The target is a pyrrolo-quinoline quinone repeat domain-containing protein from Paracoccaceae, and the chain shown may be only one domain of it. Repeats of this family typically fold into the blades of a beta-propeller. Both chains are numbered sequentially.

Target sequence: MSGDPVIVGDTVYVGNFSGRVAALDIANGDRIWTATEGTTGPVWAAGNSLFMVNDLNELLRLDAGDGTVLWRVSLPQFVEGRTRRQKTLFAHYGPILAGGRLIVASSDGVLRQFNPETGALIGQVALPGGAASAPVVAGQTLYVVNKRGQLLAFR

The site combines strands and loops near the start of the chain. Ile7, Val12, Val14, Ala22 and Leu24 offer greasy surface, Arg20 and Arg31 carry positive charge, and Asp4, Asp25 and Asp30 carry negative charge. Asn16, Ser18 and exposed backbone add polar partners.

The binder is a 91-residue minibinder. Its second helix supplies most of the modeled interface, with help from a loop and the third helix.

Starting binder sequence: GYSPAVRRLVEDLKAAMARAARSIDPDDRSAIRDLASLQLFAYDLEDGEVDLEGARRQRDFAARRAKNPKFREVRRAVADVYREMKREANQ

Backbone model:
């Protein structure tokens, strides 16, 4: 179980070890739904939506009410190195919703911003060194730890 | 599908889950999160969606993270399901 369950009102959203997400009634544990998609990582709940990055490096939006996929967008998978046998898999951290935008911090050295309604890429900023942590917001500043152990701040 | 032995252990797990659910404090958010993870495992077993690796991971989760004393019976039941699935896989 790599991501913590998320409690919203009377519902808890929980992932299984196969990467599917389910919604359970918090009071009695009854299953509300189990999605065909999901993640082994963290889930971000906002409004009637669940946002996540799955193990295939796709950013997903699920309907929180029934678990259906509302949209999916592909994130970069990897880049081959100088030899044809070298591949570096990108890691994508998050997402979080901040300032009305979905934010994904990625090991490829890019902080990406997406429209939460459509999944469209609406901005990107260089993330020197590549992300090694999920983005977090404190005050009006977004923070990411990069692969060099540096704390980067974005306003 | 699962063997009759595994199916019996799944029923034992469901009964243990029901008892644990009645005993936890509804204001204890950590216990609720752990219970939810354990409950999803029982549902996934009923759906036939759990392989040996999934059962191993859930045994590890229960043993290392869901340490609330009220889950002791559930932890044992999860371990029993995993142990039997492993025994059958080695036959």
């Amino acid at each position: 179980m790599s991501g913590d369950p998320v409690i919203v009102g009377d519902t808890v959203y929980v992932g299984n070890f196969s990467g599917r997400v389910a919604a359970l009634d918090i009071a009695n544990g009854d299953r509300i739904w189990t999605a065909t998609e999901g993640t082994t990582g963290p889930v971000w709940a906002a409004g009637n939506s669940l946002f996540m990055v799955n193990d295939l490096n796709e950013l997903l939006r699920l309907d929180a009410g029934d678990g259906t996929v509302l949209w999916r967008v592909s994130l970069p998978q990897f880049v081959e190195g100088r030899t044809r046998r070298q591949k570096t898999l990108f890691a994508h951290y998050g997402p979080i919703l901040a300032g009305g935008r979905l934010i994904v911090a990625s090991s490829d050295g890019v902080l990406r911003q997406f429209n939460p309604e459509t999944g469209a890429l609406i901005g990107q900023v260089a993330l020197p060194g590549g992300a090694a942590s999920a983005p977090v917001v404190a005050g009006q500043t977004l923070y990411v730890v990069n692969k060099r152990g540096q704390l980067l701040a974005f306003r | 599908g699962y063997s009759p032995a595994v199916r019996r252990l799944v029923e034992d797990l469901k009964a243990a889950m029901a008892r644990a659910a009645r005993s936890i404090d509804p204001d204890d958010r950590s216990a609720i999160r752990d219970l939810a993870s354990l409950q999803l495992f029982a549902y996934d077993l009923e759906d036939g969606e759990v392989d040996l690796e999934g059962a191993r991971r859930q045994r590890d989760f229960a043993a290392r993270r869901a340490k609330n004393p009220k889950f002791r019976e559930v932890r044992r039941a999860v371990a029993d399901v995993y142990r039997e699935m492993k025994r059958e896989a080695n036959q």

Structures and binding changes alike are a model's predictions; none of them has been observed in an experiment. Each step is compared with the working design at that point.

## Step 1: Ala36Trp + Arg57Glu

Two substitutions are made together. In the working design, binder Ala36 on helix 2 sits against target Val12, and binder Arg57 on helix 3 rests on target Phe17.

Scoring of Ala36Trp + Arg57Glu against the target places it below the working design, which stays unchanged. The model does not settle on a placement for either new residue. The much larger Trp36 may be too bulky for a spot that holds alanine, but the pair cannot show which substitution costs more.

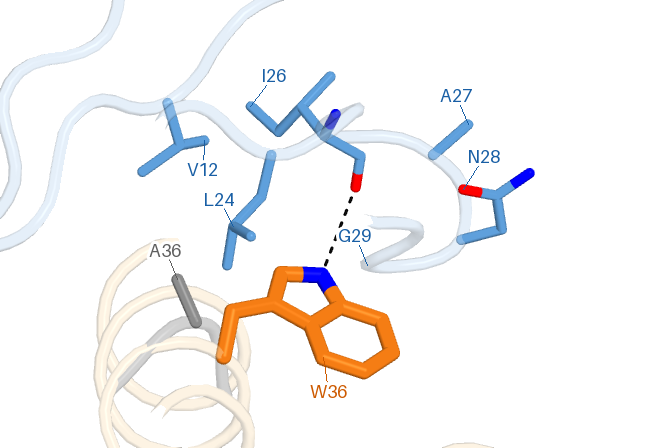
Ala36Trp near target Val12, Leu24 and Ile26, with the old side chain in gray, the new one in orange and the target's residues in blue. Dashes in these pictures mark polar contacts in a single prediction; the discussion ignores those that don't recur across predictions.

## Step 2: Leu40Trp + Glu49Gly

Binder Leu40, midway along helix 2, touches target Val14, Gly15, Asn16 and Ala22. Binder Glu49, in the loop after that helix, forms a salt bridge with target Arg20. Both are replaced.

The modeled complex suggests that Leu40Trp + Glu49Gly loosens binding to the target by a large margin. The working design is kept. Neither new residue has a reliable modeled position. Glycine has no side chain with which to answer Arg20's charge, and tryptophan is far larger than leucine; either change could contribute.

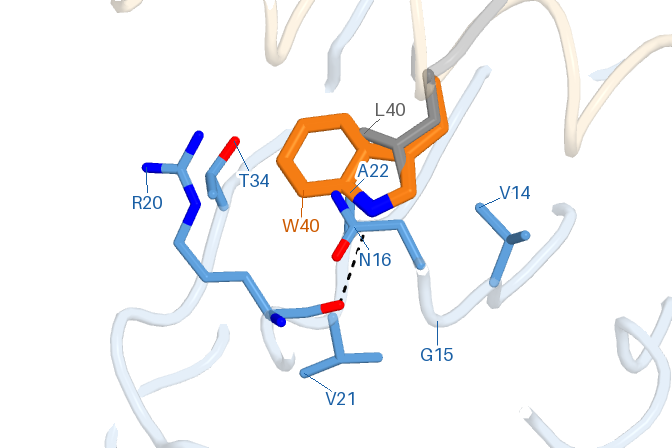
Leu40Trp beside target Val14, Asn16, Arg20 and Ala22.

## Step 3: Arg57Leu + Gln58Val

Binder Arg57 and Gln58 are neighbors on helix 3, and both lie against target Phe17. Here both become aliphatic.

As a variant of the working design, Arg57Leu + Gln58Val is predicted to be an about equally effective binder of the target, so it is not carried forward. Val58 keeps the contact with Phe17, while Leu57 only grazes it. A plausible reading is that Phe17 accepts an aliphatic neighbor about as well as a polar one.

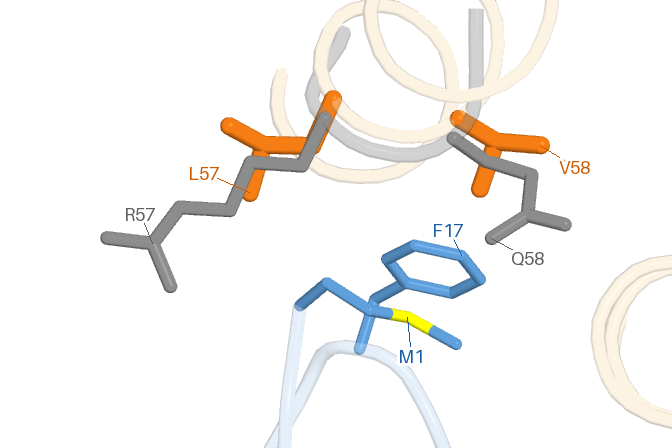
Arg57Leu and Gln58Val near target Met1 and Phe17.

## Step 4: Arg57Gln

Arg57 is now changed alone. The arginine rests on target Phe17 and makes no salt bridge.

Scoring of Arg57Gln against the target places it about level with the working design, which again stays as it was. Gln57 still touches Phe17, and binder Asp44 gains a modeled salt bridge with target Arg20. Losing the positive charge at 57 probably matters little, since that charge has no recorded partner.

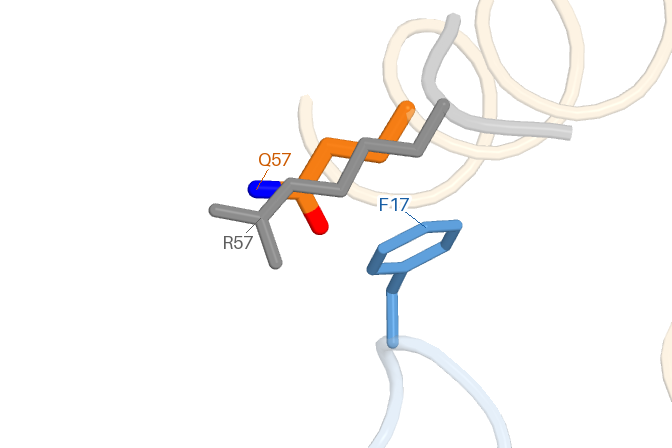
Arg57Gln against target Phe17.

## Step 5: Tyr43Gln + Asp44Tyr

Binder Tyr43 touches target Leu24, Asp30 and Arg31, and its side chain hydrogen-bonds to the backbone of Gly29 and Arg31. Next to it, binder Asp44 contacts and hydrogen-bonds to target Asn16. Both are substituted.

The modeled complex suggests that Tyr43Gln + Asp44Tyr greatly loosens binding to the target, and the working design stands. Neither replacement is placed with confidence. The pair removes an aromatic ring at 43 and a negative charge at 44, and either loss may be responsible.

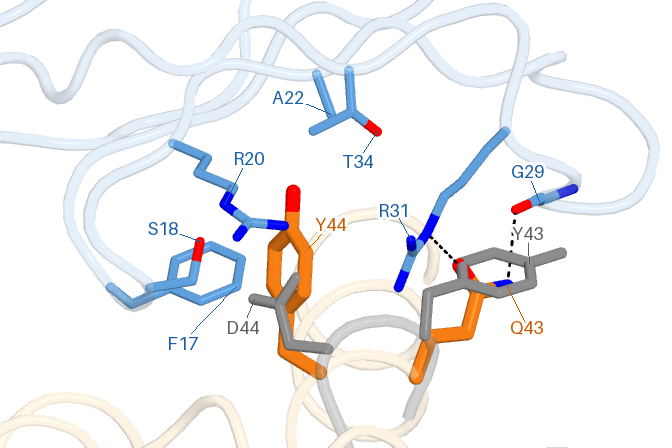
Tyr43Gln and Asp44Tyr among target residues including Ser18, Arg20, Gly29 and Arg31.

## Step 6: Asp47Glu

Binder Asp47, near the end of helix 2, forms a salt bridge with target Arg31. The substitution keeps the negative charge but lengthens the side chain.

As a variant of the working design, Asp47Glu is predicted to be a weaker binder of the target, and it is dropped. The model gives no dependable position for Glu47. Since the charge is unchanged, the likely problem is size: the longer side chain may fit less well beside Arg31.

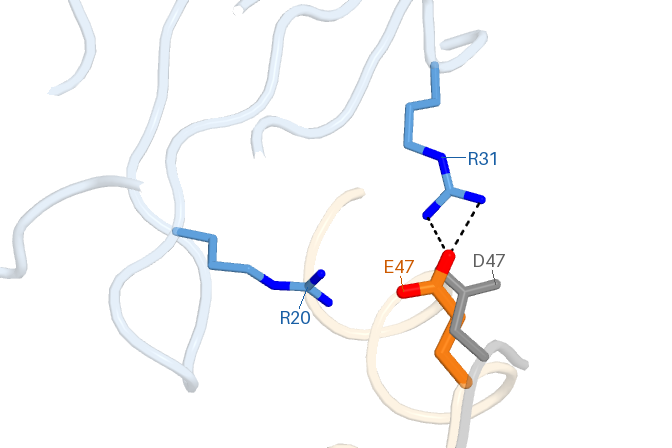
Asp47Glu beside target Arg20 and Arg31.

## Step 7: Leu40Phe + Asp47Tyr

Position 40 is changed again, from the leucine that touches target Val14, Gly15, Asn16 and Ala22. Asp47, the salt-bridge partner of target Arg31, becomes tyrosine in the same step.

Scoring of Leu40Phe + Asp47Tyr against the target places it far below the working design, which is retained. Neither new residue is confidently placed. Tyr47 has no negative charge to offer Arg31, a probable part of the loss, though the effect of Phe40 cannot be separated from it.

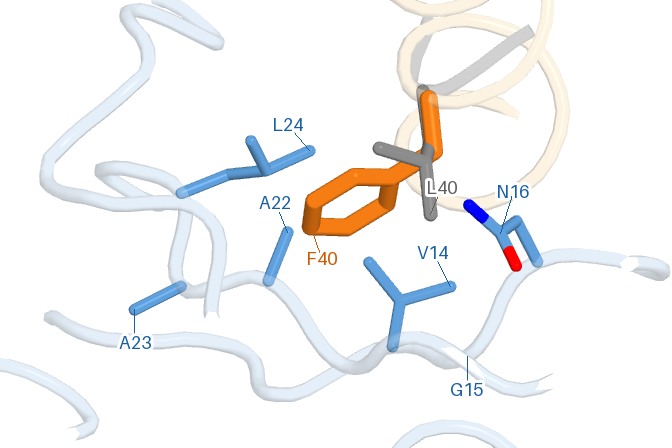
Leu40Phe, laid onto the earlier design's pose, near target Val14, Asn16, Ala22 and Leu24.

## Step 8: Ser37Tyr

Binder Ser37 lies on helix 2 at the edge of the contact area, only just reaching target Pro5 and Val14. Tyrosine takes its place.

The modeled complex suggests that Ser37Tyr tightens binding to the target by a large margin, and it becomes the working design. Tyr37 makes contact with target Met1, Pro5 and Val14, and its side chain hydrogen-bonds to the backbone of Gly3. Some contacts elsewhere are lost, including those of Leu40 with Ala22 and Gln58 with Phe17. The gain probably comes from a large aromatic side chain with a polar group filling a place where serine is too small.

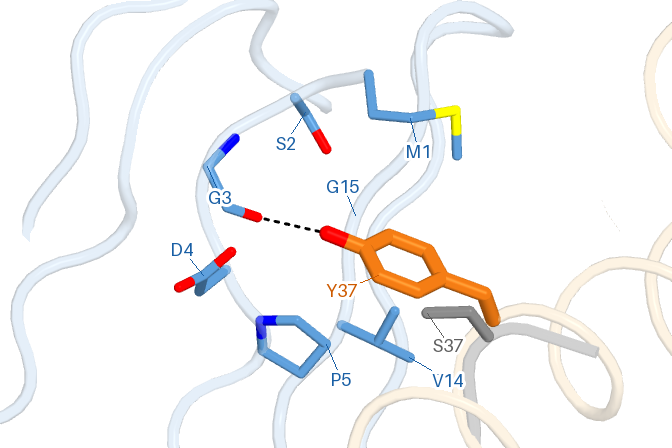
Ser37Tyr near target Gly3, Pro5 and Val14.

## Step 9: Arg33Lys + Leu40His

Binder Arg33 touches target Pro5 and Ile7, and its side chain hydrogen-bonds to the backbone of Pro5. Leu40 now touches target Val14, Gly15 and Asn16. Both are substituted.

As a variant of the working design, Arg33Lys + Leu40His is predicted to be a stronger binder of the target, and both substitutions are carried forward. Lys33 keeps its two contacts and adds a salt bridge with target Asp4. His40 keeps the contacts of Leu40, adds Arg20 and Ala22, and hydrogen-bonds to Asn16 and to the backbone of Arg20. Histidine's polarity probably suits this mixed surface, but the pair leaves the credit undivided.

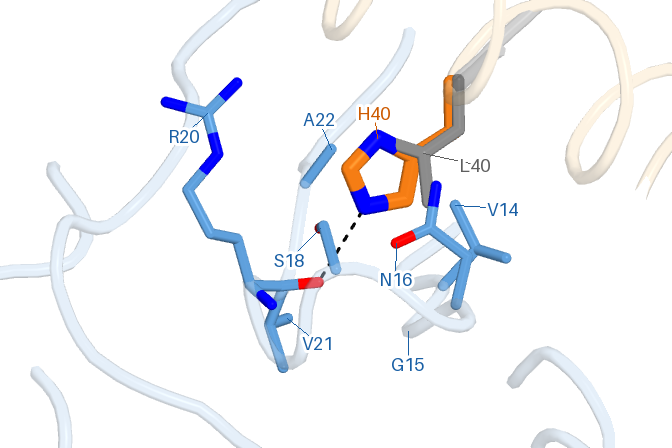
Leu40His beside target Val14, Asn16, Arg20 and Ala22.

## Step 10: Phe41Thr

Binder Phe41 is on helix 2 but scarcely meets the target, coming only near Asn16. It is replaced by the smaller, polar threonine.

Scoring of Phe41Thr against the target places it below the working design, so phenylalanine stays. Thr41 has the same marginal approach to Asn16. Elsewhere, Tyr37 loses contact with target Ser2, and Glu49 loses contact with Arg20. These small shifts do not fully explain the predicted drop.

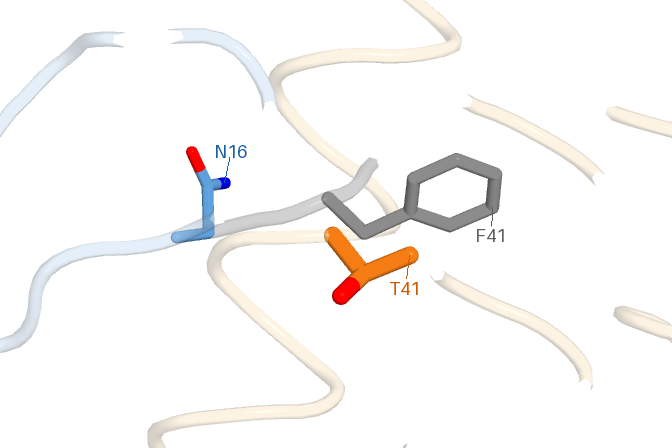
Phe41Thr near target Asn16.

## Step 11: His40Gln + Glu49Ala

Binder His40 touches target Val14, Gly15, Asn16, Arg20 and Ala22, with hydrogen bonds to Asn16 and to the backbone of Arg20. Glu49 lies against Arg20. Both are changed.

The modeled complex suggests that His40Gln + Glu49Ala loosens binding to the target, and the working design is kept. Gln40 retains only Val14 and Ala22, while Ala49 still touches Arg20. Asp44 gains contacts with Ser18 and Arg20. The lost hydrogen bonds of His40 are a likely cause, though this pair alone cannot prove it.

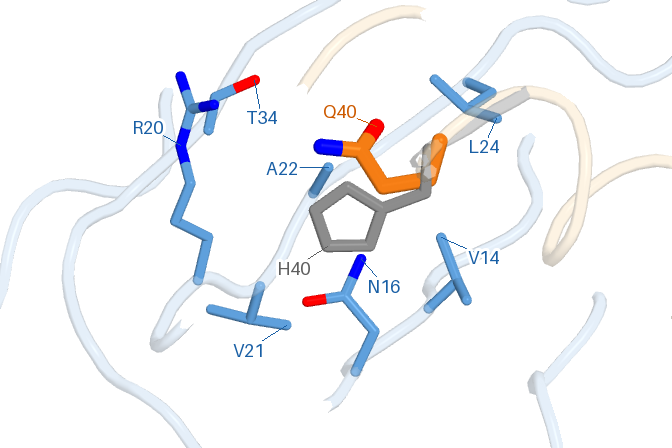
His40Gln near target Val14, Asn16, Arg20 and Ala22.

## Step 12: His40Gln

The same substitution at 40 is now made alone, with Glu49 left in place. His40 has the contacts and hydrogen bonds described in the previous step.

As a variant of the working design, His40Gln is predicted to be a far weaker binder of the target, and His40 remains. Gln40 again touches only Val14 and Ala22, and Asp44 gains contact with Ser18. Glutamine is polar too, so polarity alone is apparently not enough; histidine's aromatic ring may matter. The contacts do not explain why this single change is predicted to cost more than the pair.

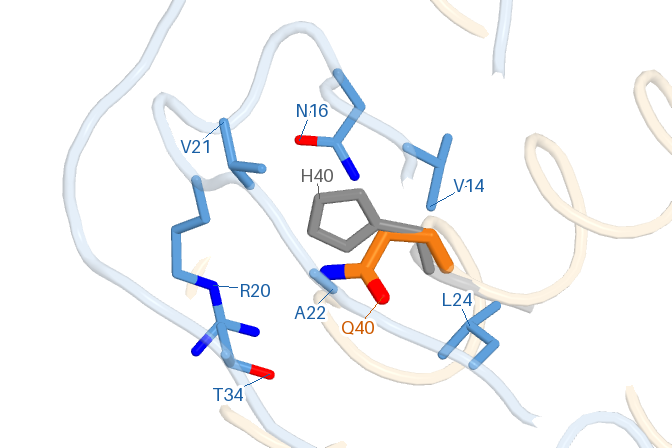
His40Gln, made alone, near target Val14, Asn16, Arg20 and Ala22.

## Step 13: Asp44Trp + Phe61Val

Binder Asp44 now hydrogen-bonds to target Asn16 and Ser18 and forms a salt bridge with Arg20. Binder Phe61, on helix 3, touches target Met1. Both are substituted.

Scoring of Asp44Trp + Phe61Val against the target places it far below the working design, which is unchanged. Neither new residue has a trustworthy modeled position. Trp44 cannot supply the negative charge that pairs with Arg20, a probable contributor, but Phe61Val may add to the loss.

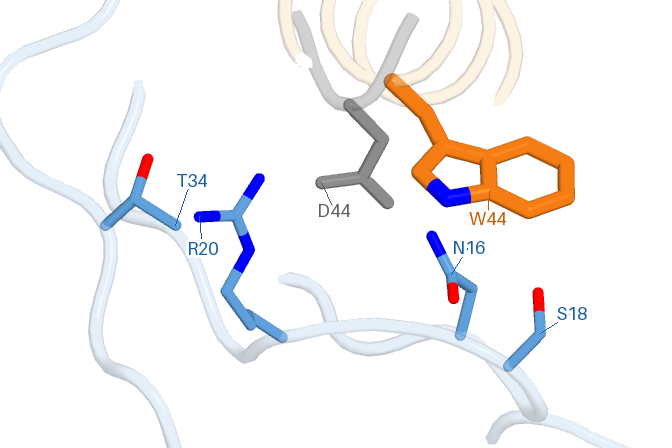
Asp44Trp near target Asn16, Ser18 and Arg20.

## Step 14: Arg29Glu + Tyr43Glu

Binder Arg29, early in helix 2, rests on target Ile7. Tyr43 keeps its contacts with Leu24, Asp30 and Arg31 and its hydrogen bonds to the backbone of Gly29 and Arg31. Both become glutamate.

The modeled complex suggests that Arg29Glu + Tyr43Glu greatly loosens binding to the target, so neither is kept. No confident placement is available for either glutamate. As in step 5, the aromatic ring at 43 is gone, which may explain part of the loss; the share due to position 29 is unknown.

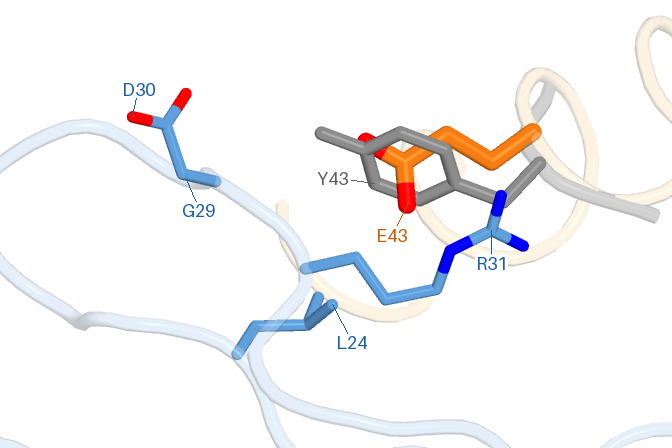
Tyr43Glu near target Leu24, Gly29, Asp30 and Arg31.

## Step 15: Ile32Phe + Asp44Asn

Binder Ile32 on helix 2 touches target Ile26. Asp44 holds its hydrogen bonds to Asn16 and Ser18 and its salt bridge with Arg20. Both are replaced.

As a variant of the working design, Ile32Phe + Asp44Asn is predicted to be a far weaker binder of the target, and it is set aside. The model is unsure where both new side chains go. Asparagine is close to aspartate in size but neutral, so the missing charge opposite Arg20 is a reasonable suspect, alongside the bulkier Phe32.

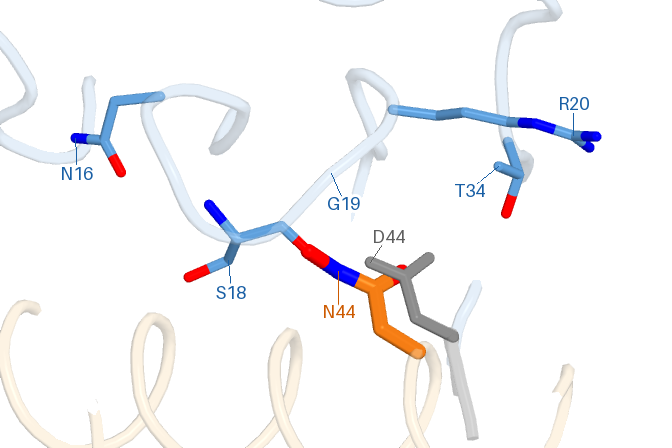
Asp44Asn near target Asn16, Ser18 and Arg20.

## Step 16: Gln39Arg + Phe41Met

Binder Gln39 touches target Leu24 and Gly29, while Phe41 still comes only near Asn16. Both are substituted.

Scoring of Gln39Arg + Phe41Met against the target places it above the working design, and both are carried forward. Arg39 touches Gly29 but not Leu24, and Met41 approaches Asn16 no more closely than before. The gains appear in neighbors: His40 adds a hydrogen bond to the backbone of Val14, Asp44 gains contact with Arg20, and Gln58 regains Phe17. How the two substitutions bring this about is not clear from the contacts.

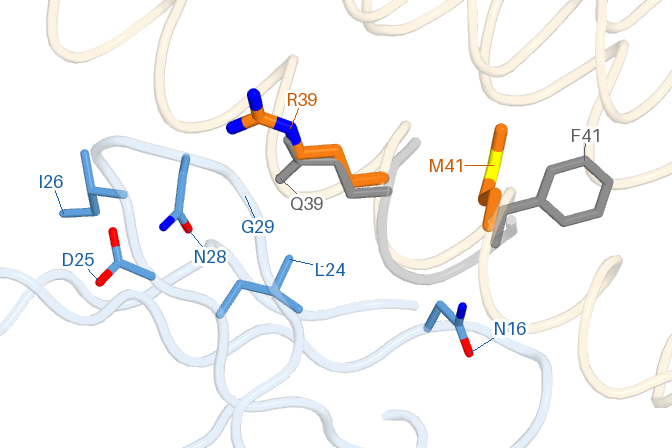
Gln39Arg and Phe41Met near target Asn16, Leu24, Asp25 and Gly29.

## Step 17: His40Val + Asp44Leu

His40 now hydrogen-bonds to Asn16 and to the backbone of Val14 and Arg20, while touching Val14, Gly15, Asn16, Arg20 and Ala22. Asp44 hydrogen-bonds to Asn16 and Ser18 and pairs with Arg20. Both become aliphatic.

The modeled complex suggests that His40Val + Asp44Leu greatly loosens binding to the target, and the working design stays. Neither new residue is placed reliably. Two side chains that can hydrogen-bond give way to two that cannot, which probably leaves the polar groups here unanswered.

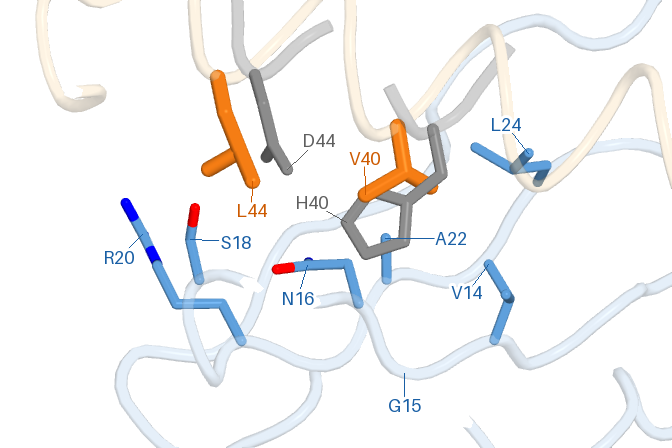
His40Val and Asp44Leu among target Val14, Asn16, Ser18 and Arg20.

## Step 18: Glu49Ala

Glu49 is now changed alone. It lies against target Arg20 from the loop after helix 2.

As a variant of the working design, Glu49Ala is predicted to be a weaker binder of the target, so Glu49 is retained. Ala49 still touches Arg20, and Arg39 gains Leu24, but Tyr43 loses its hydrogen bond to the backbone of Gly29. Removing a negative charge beside Arg20 is a likely reason.

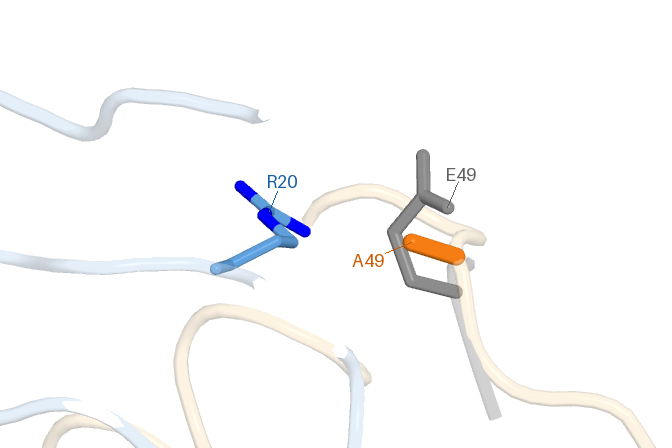
Glu49Ala beside target Arg20.

## The final design

The working design from step 16 is the overall best by prediction. It carries Arg33Lys, Ser37Tyr, Gln39Arg, Leu40His and Phe41Met, and its predicted binding is far stronger than the starting design's. The model is confident of its interface.

Final binder sequence: GYSPAVRRLVEDLKAAMARAARSIDPDDRSAIKDLAYLRHMAYDLEDGEVDLEGARRQRDFAARRAKNPKFREVRRAVADVYREMKREANQ

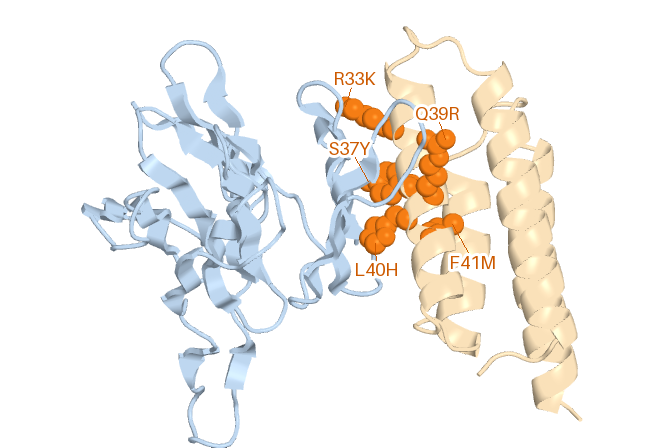
The whole final complex, with the target in pale blue, the binder in pale orange and the side chains that differ from the start as orange spheres.

## What this target wants from a binder

The predictions favor a helix that matches the site's mixture of greasy, charged and polar surface. Position 37 gives the clearest lesson: a tyrosine that reaches Pro5, Val14 and the backbone of Gly3 is predicted to do far better than a small serine.

At position 40, histidine is favored within the improved design. Glutamine is predicted to be worse both alone and in a pair. Tryptophan, phenylalanine and valine also fare badly, but always with a second substitution, so their own cost is uncertain.

Opposite Arg20 and Arg31, the predictions favor negative charge. At 47, aspartate is preferred even to the longer glutamate. At 49, glutamate is preferred to alanine. At 44, tyrosine, tryptophan, asparagine and leucine all appear in much weaker predicted designs; each has a partner, but the pattern supports keeping aspartate. Tyrosine at 43 looks similarly worth keeping, since glutamine and glutamate both accompany large predicted losses.

Lysine at 33 can pair with Asp4, and arginine at 39 belongs to the final design, but neither has been tested alone. At 41, threonine is predicted to be worse than phenylalanine, while methionine is acceptable alongside Arg39, which hints at a need for a larger hydrophobic side chain. Position 57 is more forgiving: glutamine alone changes little in the predictions, as does leucine paired with Val58.

The main things to avoid are losing negative charge near the two arginines and giving up the hydrogen bonds at position 40. Adding bulk at 36 is a weaker caution, because its only trial also changes position 57.